# Changing a minibinder against a bacterial peroxiredoxin

The target is a bacterial thioredoxin-dependent peroxiredoxin.

Target sequence: MTNKKLIESDKAPDFSAPDQSGKIRSLSEFYGKWLLLYFYPKDFTAGCTVEAEKFRDNFEKLKSLVTILGASADDVSSHSRFCQKYNLPFDLISDSEEKVIKSYGADGIIFARRCSFLIDPKGIIRKIYDKVDPKAHAQQIIQDLERL

Starting binder: DDRKAEKIEMYDQLEATLPVGKRFAKTPAQKATFKRMMRKVFDEYRRRNGNVLPPDMEEYYVSQFN

The two are predicted to dock like this:
Amino acid sequence: MTNKKLIESDKAPDFSAPDQSGKIRSLSEFYGKWLLLYFYPKDFTAGCTVEAEKFRDNFEKLKSLVTILGASADDVSSHSRFCQKYNLPFDLISDSEEKVIKSYGADGIIFARRCSFLIDPKGIIRKIYDKVDPKAHAQQIIQDLERL
Amino acid sequence: DDRKAEKIEMYDQLEATLPVGKRFAKTPAQKATFKRMMRKVFDEYRRRNGNVLPPDMEEYYVSQFN
Repeated sequence: MTNKKLIESDKAPDFSAPDQSGKIRSLSEFYGKWLLLYFYPKDFTAGCTVEAEKFRDNFEKLKSLVTILGASADDVSSHSRFCQKYNLPFDLISDSEEKVIKSYGADGIIFARRCSFLIDPKGIIRKIYDKVDPKAHAQQIIQDLERL
Repeated sequence: DDRKAEKIEMYDQLEATLPVGKRFAKTPAQKATFKRMMRKVFDEYRRRNGNVLPPDMEEYYVSQFN
């Protein structure tokens, strides 16, 4: 088994997974737009809630720059409740078998790590955020994209 | 620095074990499941760090299950 780690300029691994509504989402639907695919450990925990709320609270600026897609191993119904409770204006994919998580090297000890991938309109990884601060990440993304 | 980042990652994993909504271990079976998950997190930390745990991680584990 290779120990290859994704680096900037790699092609983003494909994915196909249901979102909080049950709709199957795949990498190719985001071509032509910037995508932030962010991984997080588990719905409803304090760090994950703060991260999602910061994306929500900055969403008007973010949506002009990038599409936000979250991913964790929680099931569709958990994501639906999480989105509804916190009024999240972006989508979350359910990766219950951890296929997407593992293909991005985002697997942690038990749950996904808190890390993010900025993917350009051609599906190329342009920035990897391996150690995300949930309070600062939304603003970090805005700043990085405004410098492009 | 790297040890701070690893402690933060480990606390993220521990926090995900104790989700909001009081899935905190209350029955003997739940306590056993929770202890097994915590052990997995601690064993991995030891593997990465020369077979030692920081004292605060050991105290945290004891405080949850004594």

All structures and binding outcomes here are computed predictions, untested by experiment.

## Mutant 1

Together, p.Ala16Trp, p.Pro19Leu and p.Glu44Ile are a large predicted loss for binding. In the starting binder, Ala16 on helix 1 sits against target Lys42 and Phe111, Glu44 on helix 2 meets target Ile109, and Pro19 has no stable contact. The mutant cannot be placed reliably, so crowding by tryptophan is only a guess. The starting binder remains the current lead.

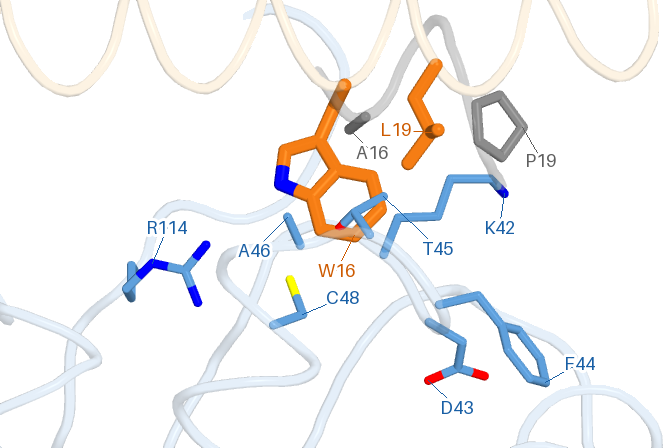
Changes p.Ala16Trp and p.Pro19Leu overlaid on the earlier pose (old side chains gray, new orange), with target Lys42, Thr45 and Ala46 in blue. In every panel, a dashed line is a polar contact in that particular model; the text follows the consensus of the predictions, so the two can differ.

## Mutant 2

Consider p.Gln13Glu, p.Ala16Val and p.Pro19Glu. Relative to the current lead, predicted affinity is raised. Binder Glu13 keeps glutamine's hydrogen bonds to the target backbone at Ile109, Ile110 and Phe111, while Val16 rests against nonpolar target Pro41 and Phe111. Unlike proline, Glu19 engages target Thr45 and Ala46, hydrogen-bonding to the latter's backbone.

Binder Glu9 also gains a salt bridge to target Arg113, and binder Arg23 a hydrogen bond to the target's Phe44 backbone. Any of these may contribute, and all three changes are carried forward.

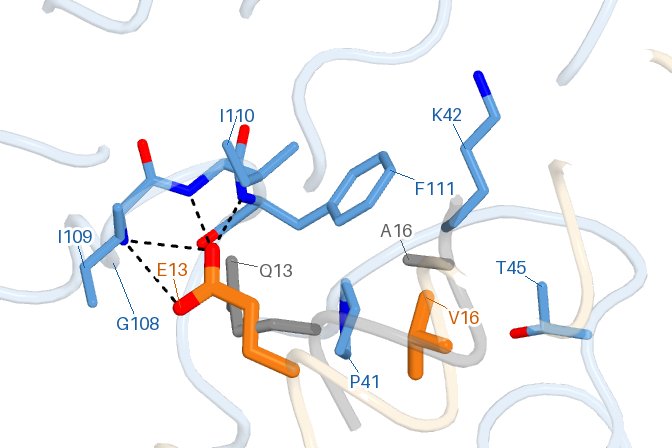
Changes p.Gln13Glu and p.Ala16Val near target Pro41, Ile109, Ile110 and Phe111.

## Mutant 3

With p.Lys40Arg, the binder's modelled hold is neither tighter nor looser. On helix 2, lysine's packing against target Ile109 and Ile110 gives way to a hydrogen bond from arginine to the Ile109 backbone, perhaps an even trade. The current lead keeps Lys40.

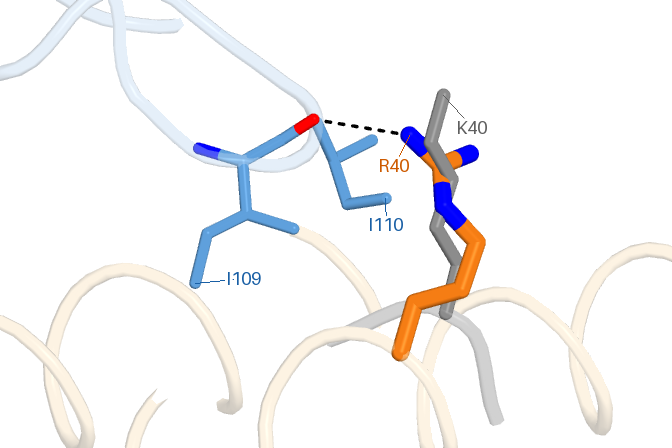
Change p.Lys40Arg beside target Ile109 and Ile110.

## Mutant 4

The change p.Glu6Ser is predicted to be binding-neutral. Neither side chain at this binder loop position steadily touches the target, which probably explains the result. Glu6 stays.

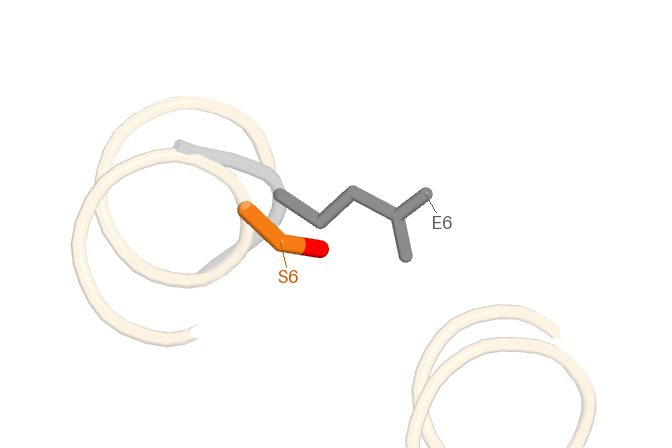
Change p.Glu6Ser, with no target residue near enough to draw.

## Mutant 5

Consider p.Glu13Ile. Computed affinity falls below the current lead's. Isoleucine's side chain cannot replace glutamate's hydrogen bonds to the target's Ile109–Phe111 backbone, and it only grazes Ile109 and Ile110. Binder Glu9 also loses its salt bridge. Although this target loop is hydrophobic, its backbone apparently needs a polar partner. The change is dropped.

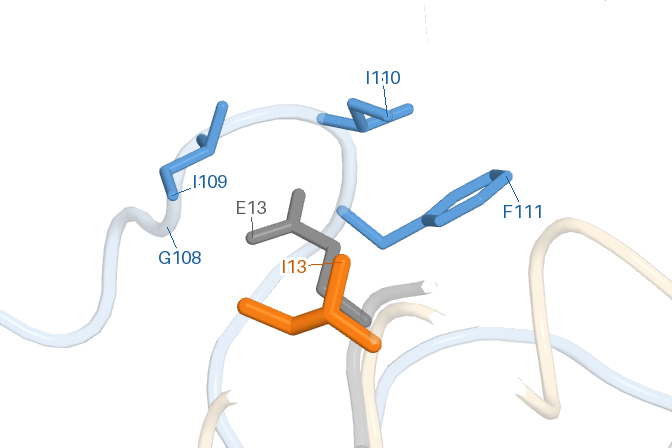
Change p.Glu13Ile facing target Gly108 through Phe111.

## Mutant 6

The changes are p.Glu13Trp, p.Met37Val, p.Lys40Leu and p.Arg48Tyr, and the predicted hold is much looser. In the current lead, Glu13 bonds to the target loop, Met37 and Lys40 cover its isoleucines, and Arg48 brushes target Ile109. No dependable bound arrangement emerges for the mutant. Losing Glu13 plausibly contributes, and the set is discarded.

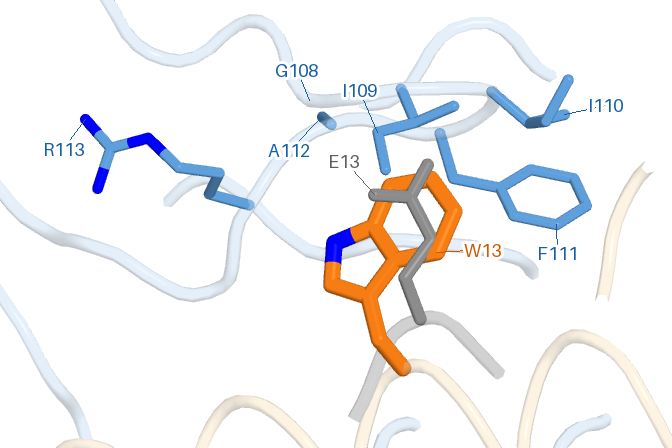
Change p.Glu13Trp near target Gly108 through Arg113.

## Mutant 7

Combining p.Ile8Leu, p.Glu19Asp and p.Lys40Gln is a predicted loss for binding. Binder position 8 lets go of target Lys131, and position 40 keeps target Ile110 but loses Ile109. The shorter Asp19 still bonds to the target's Ala46 backbone, yet no longer packs against that residue. Thinner packing may explain the loss, and the current lead stands.

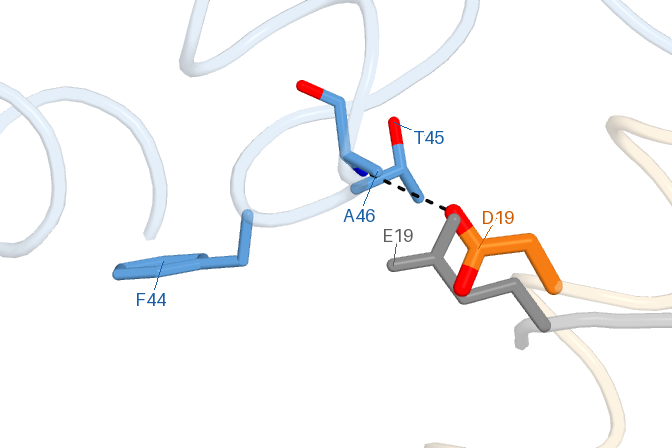
Change p.Glu19Asp beside target Phe44, Thr45 and Ala46.

## Mutant 8

Consider p.Ile8Arg. Relative to the current lead, expected affinity is raised. Near the start of helix 1, isoleucine simply leans on target Lys131. Arginine hydrogen-bonds to that residue's backbone and lies against target Asp133, whose negative charge probably suits it. Binder Glu6 also gains a salt bridge to target Lys131, showing how one change can recruit a neighbor. This mutant becomes the current lead.

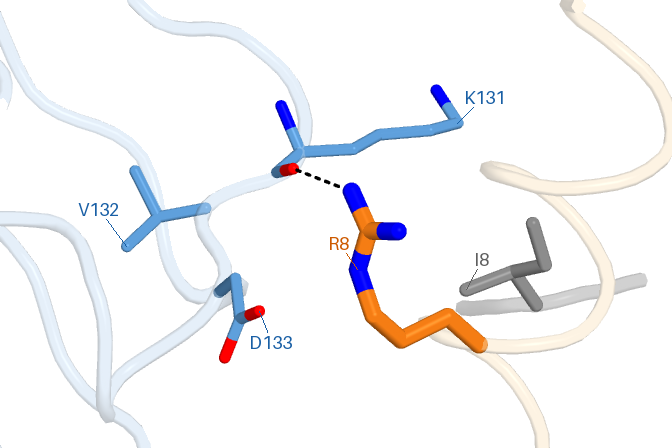
Change p.Ile8Arg beside target Lys131, Val132 and Asp133.

## Mutant 9

With p.Arg8Pro, p.Phe34Tyr and p.Asn51Asp, the modelled hold is looser. Proline gives up arginine's contacts and scarcely reaches target Lys131, which binder Ala5 and Glu6 also release. Binder positions 34 and 51 have no stable contact before or after, so proline, a poor helix former, is the likeliest cause. None is kept.

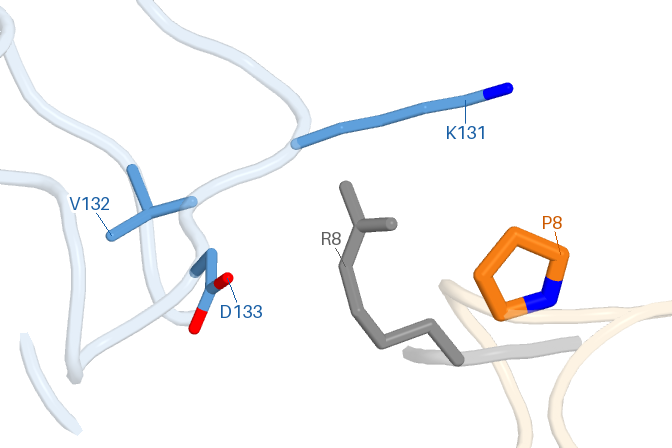
Change p.Arg8Pro near target Lys131 through Asp133.

## Mutant 10

The set p.Glu13Trp, p.Val20Leu and p.Lys40Phe is a large computed loss for binding. It removes the hydrogen-bonding Glu13 and adds bulk where binder Val20 meets target Lys42 and Phe111, and where binder Lys40 meets target Ile109. The mutant's placement is too uncertain to reveal new contacts, and the current lead is unchanged.

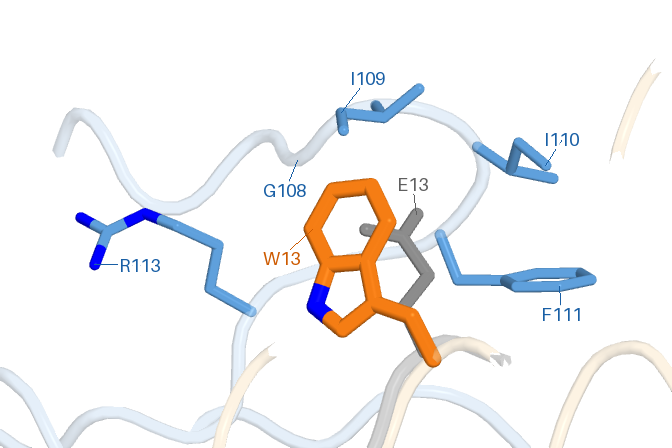
Change p.Glu13Trp with target Ile109, Ile110, Phe111 and Arg113.

## Mutant 11

Consider p.Arg8Tyr, p.Asp12Tyr, p.Thr17Val and p.Glu44Phe. Predicted affinity is lowered. Binder Tyr8 loses arginine's grip on target Lys131 and Asp133, and Tyr12 replaces a salt bridge to target Arg114 with a hydrogen bond. Binder Val17 sits closer to target Ile110 and Phe111, while Phe44 retains the contact with target Ile109. The added packing seemingly cannot repay the lost polar interactions, so the set is dropped.

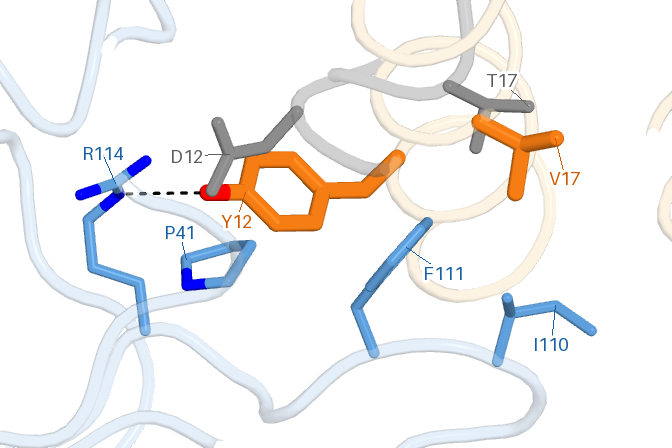
Changes p.Thr17Val and p.Asp12Tyr among target Pro41, Ile110, Phe111 and Arg114.

## Mutant 12

The changes are p.Asp12Glu, p.Val20Ile, p.Met37Arg and p.Arg48Gly, and the expected hold is far looser. In the current lead, Asp12 pairs with target Arg114, Val20 and Met37 supply nonpolar packing, and Arg48 skims target Ile109. The mutant yields no trustworthy complex, so contacts cannot identify the cause. It is set aside.

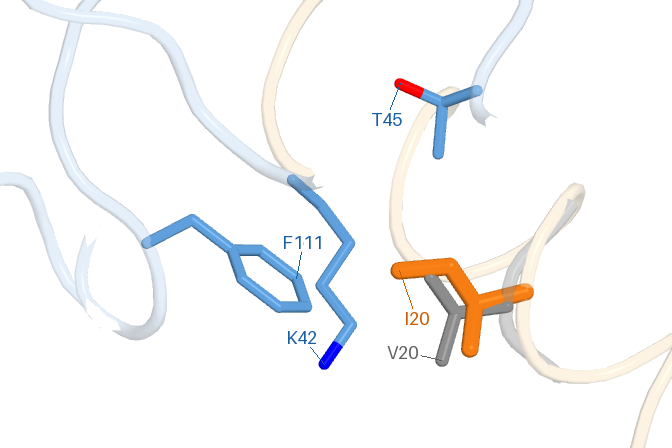
Change p.Val20Ile near target Lys42, Thr45 and Phe111.

## Mutant 13

Together, p.Ala5Ile, p.Glu13Gln, p.Thr17Ile and p.Lys40Arg are a predicted gain for binding. Binder loop position 5 moves from target Lys131 to Ile109, a natural partner for isoleucine. Gln13 retains hydrogen bonds to the target backbone at Ile110 and Phe111, residues that position 17 still only grazes. Arg40 swaps packing against target Ile109 for a bond to its backbone and contact with Ile110.

The gain comes even though binder Arg8 loses its backbone bond and Glu9 its salt bridge. No single change can be credited, and p.Lys40Arg alone is neutral in mutant 3. All four enter the current lead.

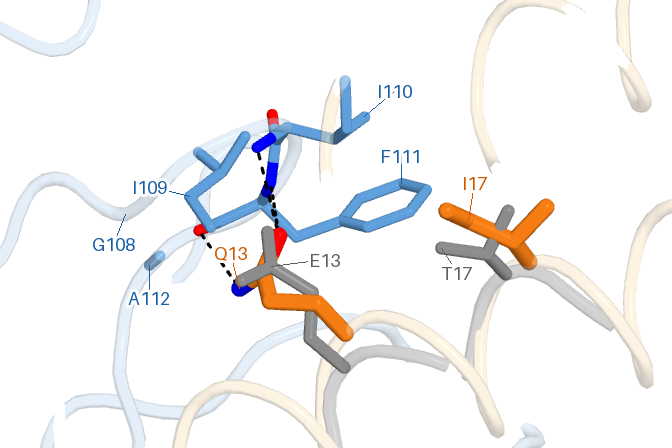
Changes p.Glu13Gln and p.Thr17Ile facing target Gly108 through Ala112.

## Mutant 14

Consider p.Ile5Trp, p.Val20Asp, p.Arg23Leu and p.Glu44Tyr. Modelled affinity is sharply lowered. Binder Trp5 leaves target Ile109, and Leu23 cannot make arginine's bond to the target's Phe44 backbone. Binder Asp20 and Tyr44 still touch target Lys42 and Ile109, respectively. The losses at positions 5 and 23 may be responsible, and the current lead stays.

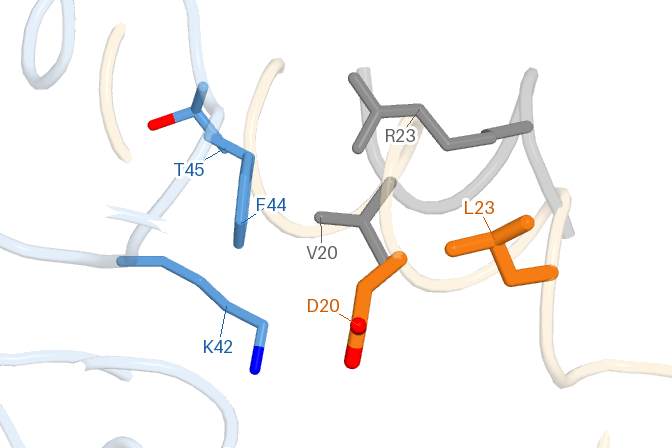
Changes p.Val20Asp and p.Arg23Leu beside target Lys42, Phe44 and Thr45.

## Mutant 15

With p.Ile5Trp, p.Gln13Tyr and p.Val16Phe, the computed hold is much looser. Binder Trp5 and Tyr13 both touch target Ile109, but glutamine's backbone bonds vanish, and Phe16 loses valine's contact with target Lys42. The binder shifts on the target, possibly to accommodate the aromatic rings. These changes are discarded.

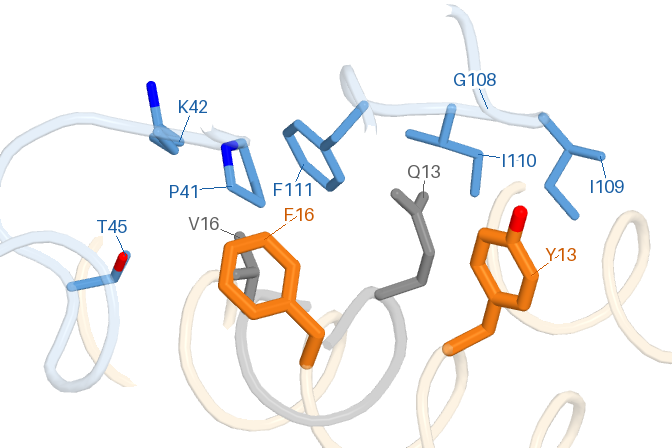
Changes p.Val16Phe and p.Gln13Tyr among target Pro41, Lys42, Ile109 and Phe111.

## Mutant 16

On its own, p.Gln13Ser is a large predicted loss for binding. Serine makes only glancing contact with target Ile109 and Phe111, and the backbone hydrogen bonds disappear. New packing by binder Ile17, Met37 and Val41 against target Ile110 does not compensate. Position 13 appears to need reach as well as polarity, and Gln13 stays.

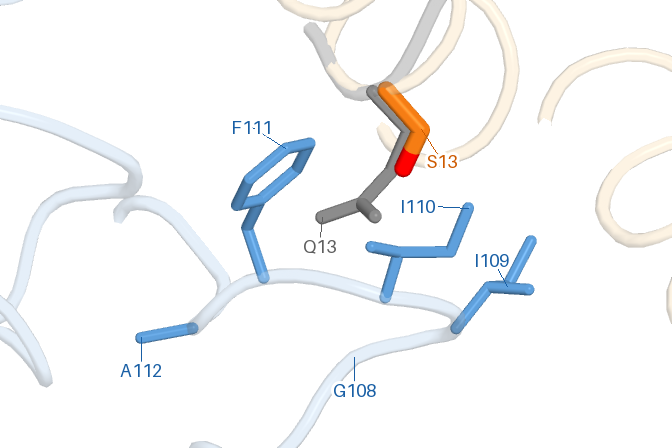
Change p.Gln13Ser facing target Gly108 through Ala112.

## Mutant 17

Consider p.Glu6Arg, p.Gln13Met, p.Ile17Gln and p.Arg40Leu. Expected affinity falls far below the current lead's. The set reverses the charge paired with target Lys131, removes the groups on binder Gln13 and Arg40 that bond to the target backbone, and makes the lightly engaged position 17 polar. Without a reliable bound model, these remain possible causes only. Nothing is carried forward.

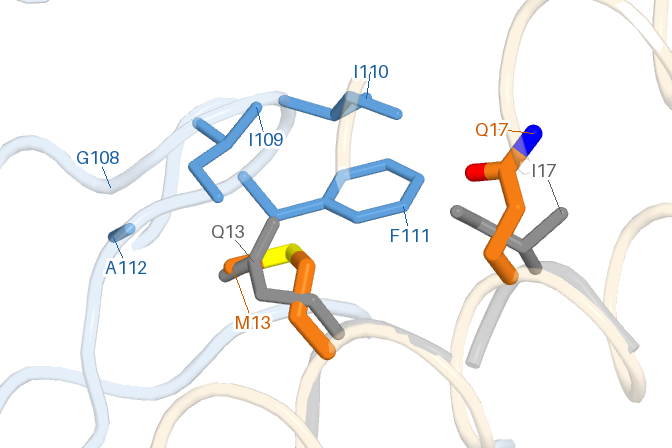
Changes p.Gln13Met and p.Ile17Gln near target Ile109, Ile110 and Phe111.

## Mutant 18

The changes are p.Glu9Gln, p.Gln13His, p.Ile17Val and p.Glu19Ser, and the predicted hold is far looser. Binder positions 9 and 17 keep their contacts, and His13 engages more of the target loop than glutamine does, backbone bonds included. Ser19 loses glutamate's packing and hydrogen bond at target Ala46. That may matter, but the contacts do not clearly explain so large a drop. The current lead is retained.

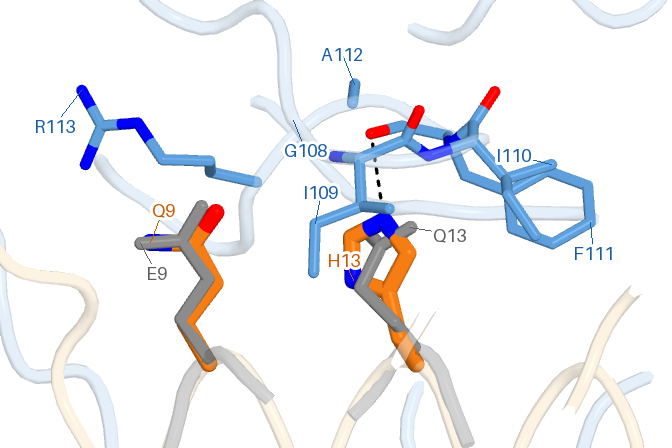
Changes p.Gln13His and p.Glu9Gln along target Gly108 through Arg113.

## What this target wants

The best design is mutant 13, with predicted binding far better than the starting binder's. Its net changes are p.Ala5Ile, p.Ile8Arg, p.Ala16Val, p.Thr17Ile, p.Pro19Glu and p.Lys40Arg.

Final binder: DDRKIEKREMYDQLEVILEVGKRFAKTPAQKATFKRMMRRVFDEYRRRNGNVLPPDMEEYYVSQFN

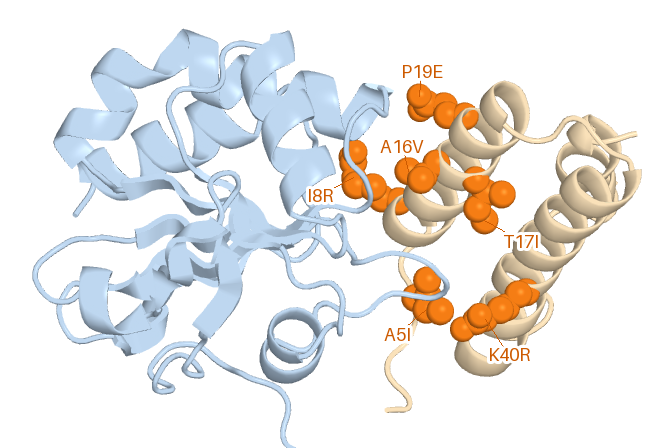
The final complex, with the target pale blue, the binder pale orange and side chains that differ from the start as orange spheres.

The predictions favor polar side chains on helix 1 that reach the target's backbone. The clearest case is binder position 13, where glutamine or glutamate bonds to the target's Ile109–Phe111 loop. Arginine at position 8, beside target Lys131 and Asp133, also has support from a single change.

Evidence elsewhere comes mostly from combined changes and is less certain. It favors binder Glu19 at target Ala46, Arg23 at target Phe44, and acidic Asp12 and Glu6 opposite target Arg114 and Lys131. Modest nonpolar side chains fill in: binder Val16 and Val20 around target Lys42, and binder Ile5, Met37 and Val41 along the hydrophobic target loop. Either lysine or arginine serves at position 40.

The predictions argue against a short or purely nonpolar side chain at position 13. More tentatively, they disfavor bulky aromatics at 13 or 16, proline at 8, shortening Glu19, and trading salt bridges for extra hydrophobic packing.